Biochemist: A tyrosine on a loop, next to a stretch rich in hydrophobic residues, marks this site on a bacterial HEPN domain-containing protein. The binder is an 88-residue minibinder.

Target: MKNETTQWLAHATENLASATLLLKHKLFNSCLQNVQQCIEKSLKAAMIEHSLKLLKTHSIAELKQLLANKQIVTTLSDDECDFIDSIYLPSRYPLGNVLPHFVPDEEICINALSLAERTINEIKSQL

Starting binder: MLVERKRVFIEIDGERYRARQFVFEDADGERSLNYVIYDRNGRTRYRAMLDPNPDDPDEVVLYLFDADSDDDEYEEKIIRRSDIEEEQ

The two are predicted to dock like this:
Amino acid sequence: MKNETTQWLAHATENLASATLLLKHKLFNSCLQNVQQCIEKSLKAAMIEHSLKLLKTHSIAELKQLLANKQIVTTLSDDECDFIDSIYLPSRYPLGNVLPHFVPDEEICINALSLAERTINEIKSQL
Amino acid sequence: MLVERKRVFIEIDGERYRARQFVFEDADGERSLNYVIYDRNGRTRYRAMLDPNPDDPDEVVLYLFDADSDDDEYEEKIIRRSDIEEEQ
Repeated sequence: MKNETTQWLAHATENLASATLLLKHKLFNSCLQNVQQCIEKSLKAAMIEHSLKLLKTHSIAELKQLLANKQIVTTLSDDECDFIDSIYLPSRYPLGNVLPHFVPDEEICINALSLAERTINEIKSQL
Repeated sequence: MLVERKRVFIEIDGERYRARQFVFEDADGERSLNYVIYDRNGRTRYRAMLDPNPDDPDEVVLYLFDADSDDDEYEEKIIRRSDIEEEQ
């Protein structure tokens, strides 16, 4: 495993630990932010280990597709990627004056956390 | 809670984009909408959040984040509700 790959996985692991702690304390938006970062960094670590060009993107769906084009497969479904992509903006920015802001609950965070755990463990096992 | 996911087309500045629309609903039944908007190659071009325009019921405000820009930079665009069209 390349040294750079190890560093990206270490940061992803810290995001997973942060998300777990944040969920315990019912800080749901922050939990989702760290879940997304864990998954993003895990997929980018896989790209780095396989010498793929690292794009400036936060889209999990896009990263999955880039890896799949090089026959590096993850178990994240397209629906699961879309779900993580859907919480990216609303967990970070309370924009809008008329419609209510995104208010995540514990259930959404438990589900999101399970995706992060599965993704980072799968990537670690493949590298 | 994510209650709805749809494929839509959104017209922005005369260009038509494929997008995924996500609807989240809180415990009180209030909804928030956001989008991932794709270019012709299927790559993410924009992310957006949507709010009604209180001055015109046929218009919405689109908080548009360019995929190539920093996360804290966005543009407000007013578009018509008819500029968002469900994919069949």

How do they meet?

Structural biologist: Binder strands lie against target helices and loops. The binder's F65 touches that tyrosine, Y93, while its R5, R20 and R47 pair with the target's D79, D82 and D85. All structures and effects on binding here are computed, not measured. Each trial alters the template, meaning the best design so far.

Biochemist: What does Y to T at position 63 do?

Structural biologist: It is predicted to be damaging. The binder's Y63, on strand 5, has no stable contact with the target, yet with threonine the complex cannot be modelled reliably. The contacts don't explain why.

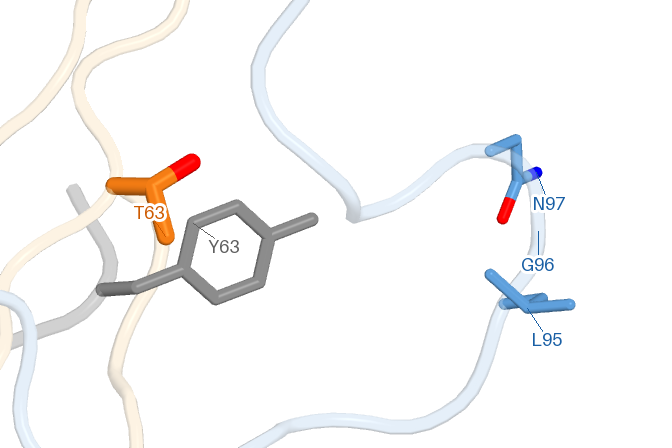
Y to T at position 63 near target L95, G96 and N97, with the old side chain gray, the new orange and the target blue. These views use one predicted model apiece and draw its polar contacts as dashes; the description keeps to bonds found in a majority of the models.

Biochemist: And R to F at position 47, on strand 4?

Structural biologist: The calculation favors it, and it becomes the template. Arginine forms a salt bridge and hydrogen bond with target D85 and touches Y88 and L89. Phenylalanine gives up those polar bonds but lies against H58, S59, D85 and Y88, while binder S69 gains a backbone hydrogen bond to H58. A flat ring apparently suits this spot better than a charge.

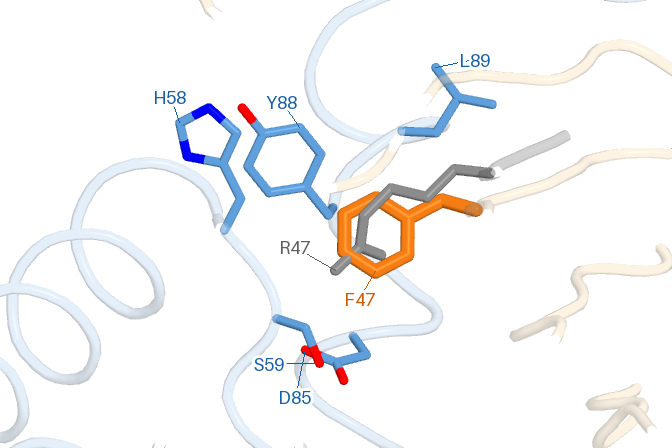
R to F at position 47, with target H58, S59, D85 and Y88.

Biochemist: What about F to I at position 47?

Structural biologist: That is a poorer predicted binder. Isoleucine touches target D85 and L89 but loses H58, S59 and Y88, and binder T44 loses its hydrogen bond to S59. The shorter, branched side chain probably cannot span the same surface.

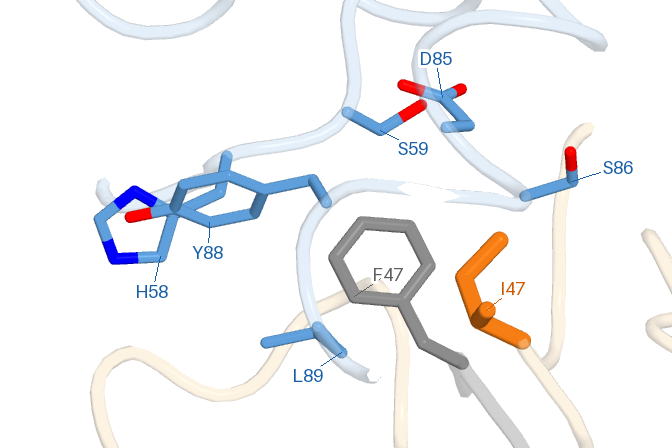
F to I at position 47, with target H58, S59, D85, Y88 and L89.

Biochemist: And F to Y at position 47?

Structural biologist: It is strongly disfavored by the calculation, and no reliable binding arrangement emerges. Only a hydroxyl is added, so perhaps the space by target H58 and S59 offers it no room or bonding partner.

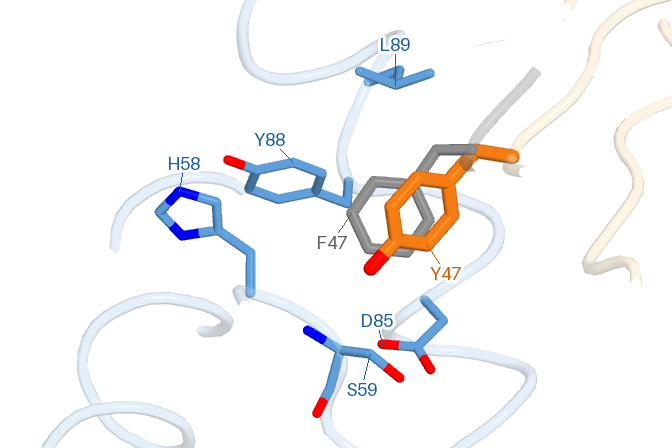
F to Y at position 47, with target H58, S59, D85 and Y88.

Biochemist: How does D to E at position 51 fare?

Structural biologist: It is predicted to be tolerated, with no clear gain, so the template stays. Either acid, on strand 4, touches target G96 and V98 and hydrogen-bonds to the backbone of N97 and V98, although glutamate misses the bond to L99. Carboxylates are good partners for exposed backbone NH groups.

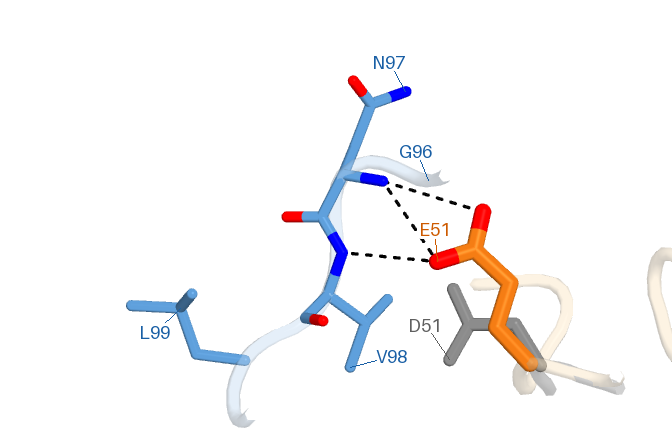
D to E at position 51, with target G96, N97, V98 and L99.

Biochemist: E to G at position 30, on strand 3?

Structural biologist: The prediction hardly moves, and E30 stays. Glutamate rests on target P100, which glycine only grazes, suggesting that this contact contributes little.

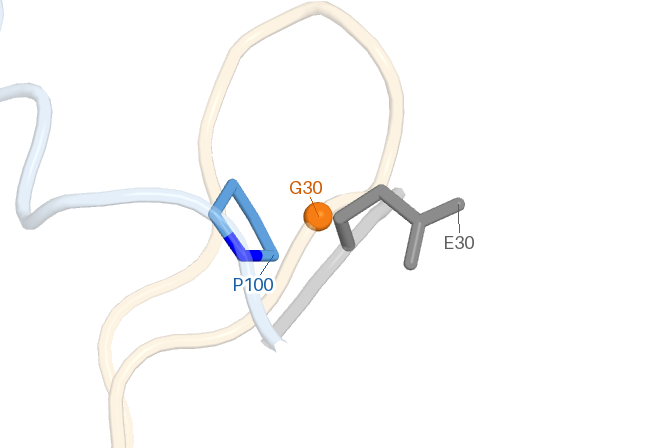
E to G at position 30, with target P100.

Biochemist: What of Y to R at position 38 with F to Y at position 65?

Structural biologist: The pair is predicted to be advantageous and joins the template. On strand 3, arginine replaces a hydrogen bond to target D82 with a salt bridge. On strand 5, tyrosine keeps phenylalanine's contact with Y88 and L89. Charge pairing is a plausible reason, but neither swap is tested alone.

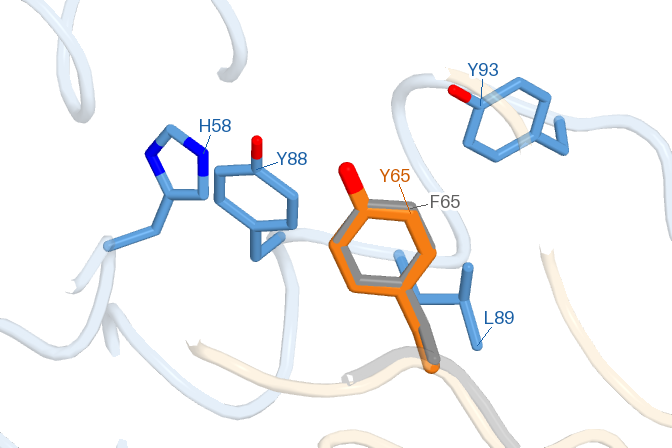
F to Y at position 65, with target H58, Y88, L89 and Y93.

Biochemist: And E to K at position 30?

Structural biologist: The calculation is indifferent, so it is not kept. Lysine leans on target P100 as glutamate does, and proline has no charge to distinguish them.

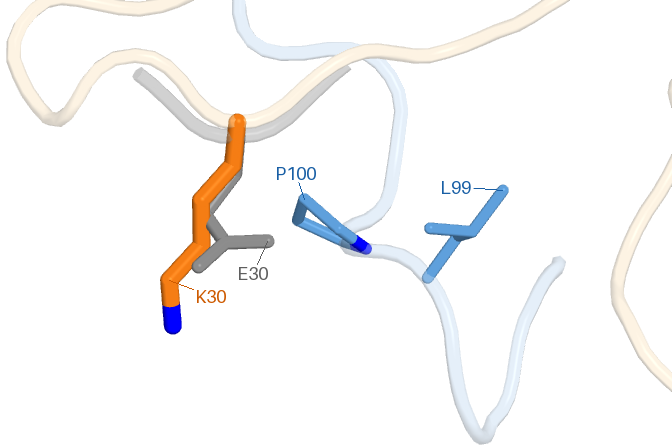
E to K at position 30, with target L99 and P100.

Biochemist: R to Q at position 20, on strand 2?

Structural biologist: That is expected to hurt. Arginine forms salt bridges with target D79 and D82, whereas neutral glutamine merely brushes D82. This acidic helix face seems to need the positive charge.

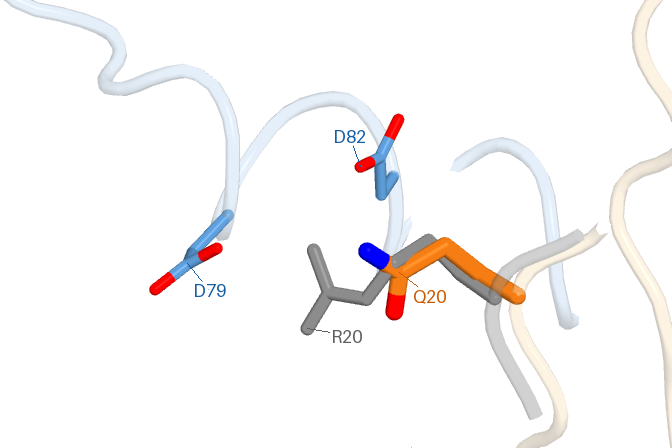
R to Q at position 20, with target D79 and D82.

Biochemist: What does F to L at position 47 give?

Structural biologist: A poorer predicted binder. Leucine keeps target D85 and Y88 but misses H58 and S59, and binder A67 loses its backbone hydrogen bond with H58. As with isoleucine, hydrophobicity without the ring's reach seems insufficient.

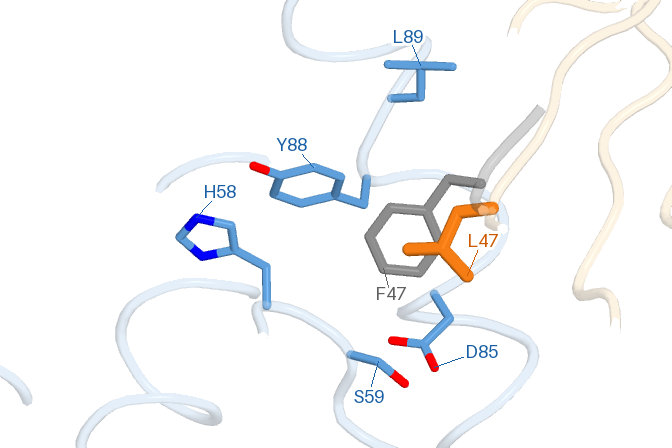
F to L at position 47, with target H58, S59, D85 and Y88.

Biochemist: D to E at position 70, in a binder loop?

Structural biologist: It is predicted to be neutral, and the template stands. A hydrogen bond to target H58 gives way to a salt bridge with K56, apparently an even exchange.

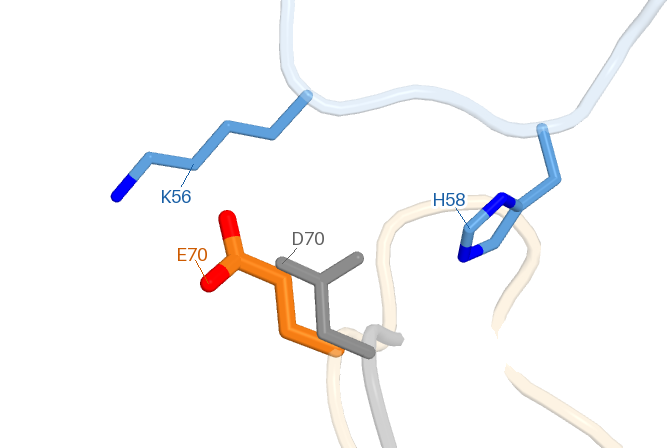
D to E at position 70, with target K56 and H58.

Biochemist: And D to N at position 72?

Structural biologist: The swap is predicted to be tolerated but is not adopted. Aspartate in this loop touches target Y93, and asparagine meets it through a backbone hydrogen bond, so the charge looks dispensable.

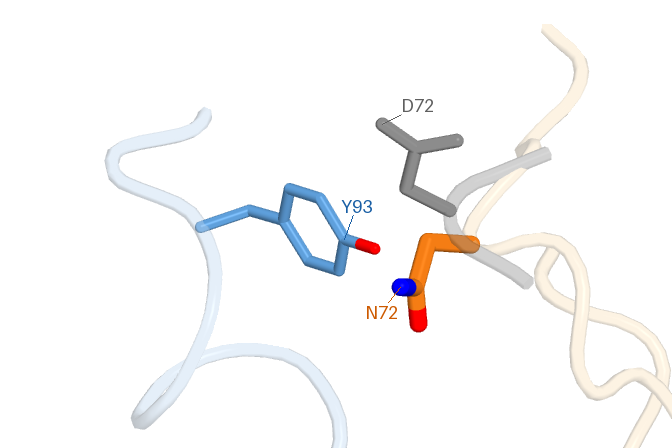
D to N at position 72, with target Y93.

Biochemist: Take T to V at position 44, D to E at position 51 and Y to F at position 74 together.

Structural biologist: They are expected to help, and all enter the template. Valine, in a loop, stays against target S59, losing threonine's hydrogen bond there while gaining a backbone one to E62. Glutamate keeps the bonds to the N97–L99 backbone and now also presses on L99. Phenylalanine, in another loop, extends tyrosine's L95 contact to L89 and Y93, a fitting nonpolar setting. Binder M1 also settles against F102 and P104. The swap at 51 is neutral alone in an earlier template, but the credit cannot be divided here.

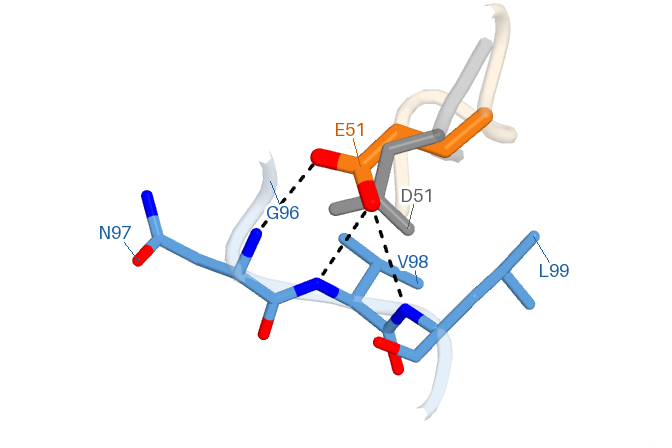
D to E at position 51, with target G96, N97, V98 and L99.

Biochemist: What about F to I at position 22, Y to K at position 63 and D to R at position 71?

Structural biologist: The calculation disfavors this set. On strand 2, isoleucine keeps target S86 but loses phenylalanine's contact with D82 and F83. Y63 lies on L95 and G96 in this template; lysine retains L95 and hydrogen-bonds to its backbone, but loses G96. Either residue at 71 only skims Y93. Lost ring packing may be responsible, though no swap is isolated.

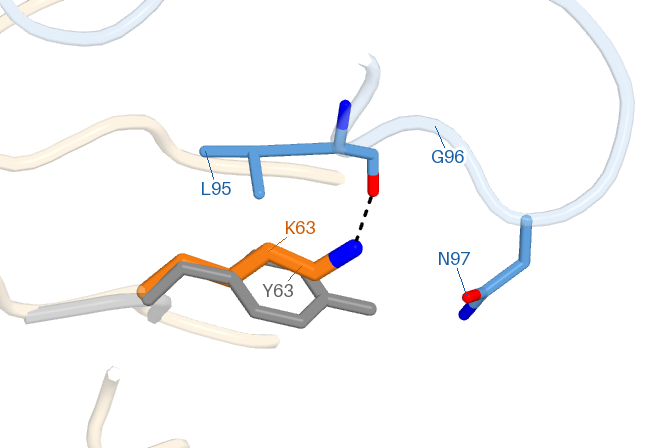
Y to K at position 63, with target L95, G96 and N97.

Biochemist: And R to Q at position 5, R to M at position 20 and V to I at position 44?

Structural biologist: Together they are predicted to be severely damaging, leaving no dependable model of the complex. The arginines that pair with target D79 and D82 are gone, and a larger residue replaces the valine against S59 and E62. Charge loss would fit the earlier result at 20, but the blame remains shared.

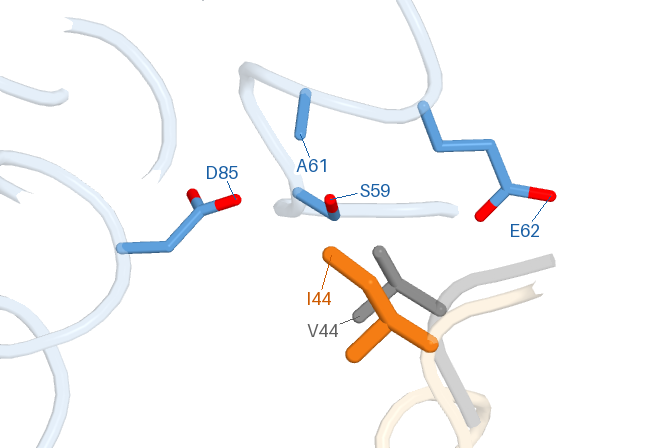
V to I at position 44, with target S59, A61, E62 and D85.

Biochemist: E to Y at position 30, Y to L at position 63 and S to L at position 69?

Structural biologist: This combination is expected to hurt. Tyrosine at 30 touches target L99 instead of P100, leucine at 63 keeps L95 but loses G96, and leucine at 69 preserves the backbone bond to H58. Binder E51 also loses its bond to V98. Weaker contact with that target loop may matter, but no single swap can be blamed.

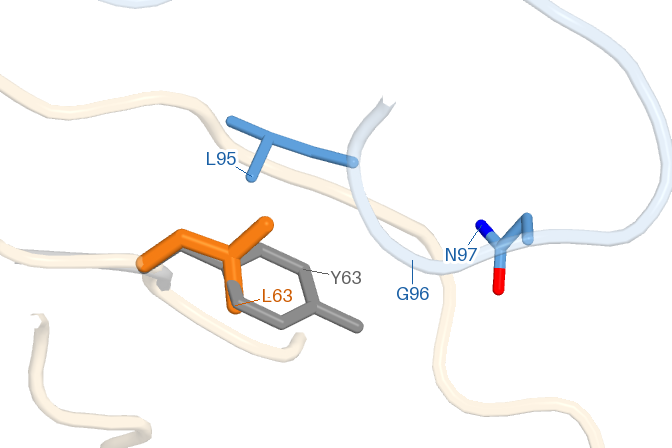
Y to L at position 63, with target L95, G96 and N97.

Biochemist: Which design comes out best overall?

Structural biologist: The one carrying R38, V44, F47, E51, Y65 and F74. It is a far better predicted binder than the start, with a confidently modelled interface.

Its sequence: MLVERKRVFIEIDGERYRARQFVFEDADGERSLNYVIRDRNGRVRYFAMLEPNPDDPDEVVLYLYDADSDDDEFEEKIIRRSDIEEEQ

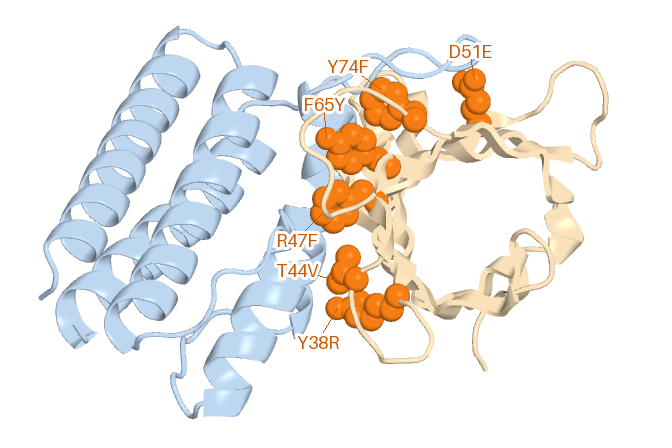
The final complex, with the target pale blue, the binder pale orange and side chains that differ from the start as orange spheres.

Biochemist: So what does this target want?

Structural biologist: The predictions favor phenylalanine at binder position 47, against target H58, S59, D85 and Y88, and arginine at 20, facing D79 and D82. With less direct evidence, they favor arginines at 5 and 38 beside those acids, F22 against F83, and aromatic rings at 63, 65 and 74 over Y88, L89, Y93 and L95. Either acid at 51 suits the N97–L99 backbone, and positions 30, 70 and 72 accept the single swaps tried. The calculations argue against isoleucine, leucine and especially tyrosine at 47, against removing the charge at 20, and against giving up the ring at 63.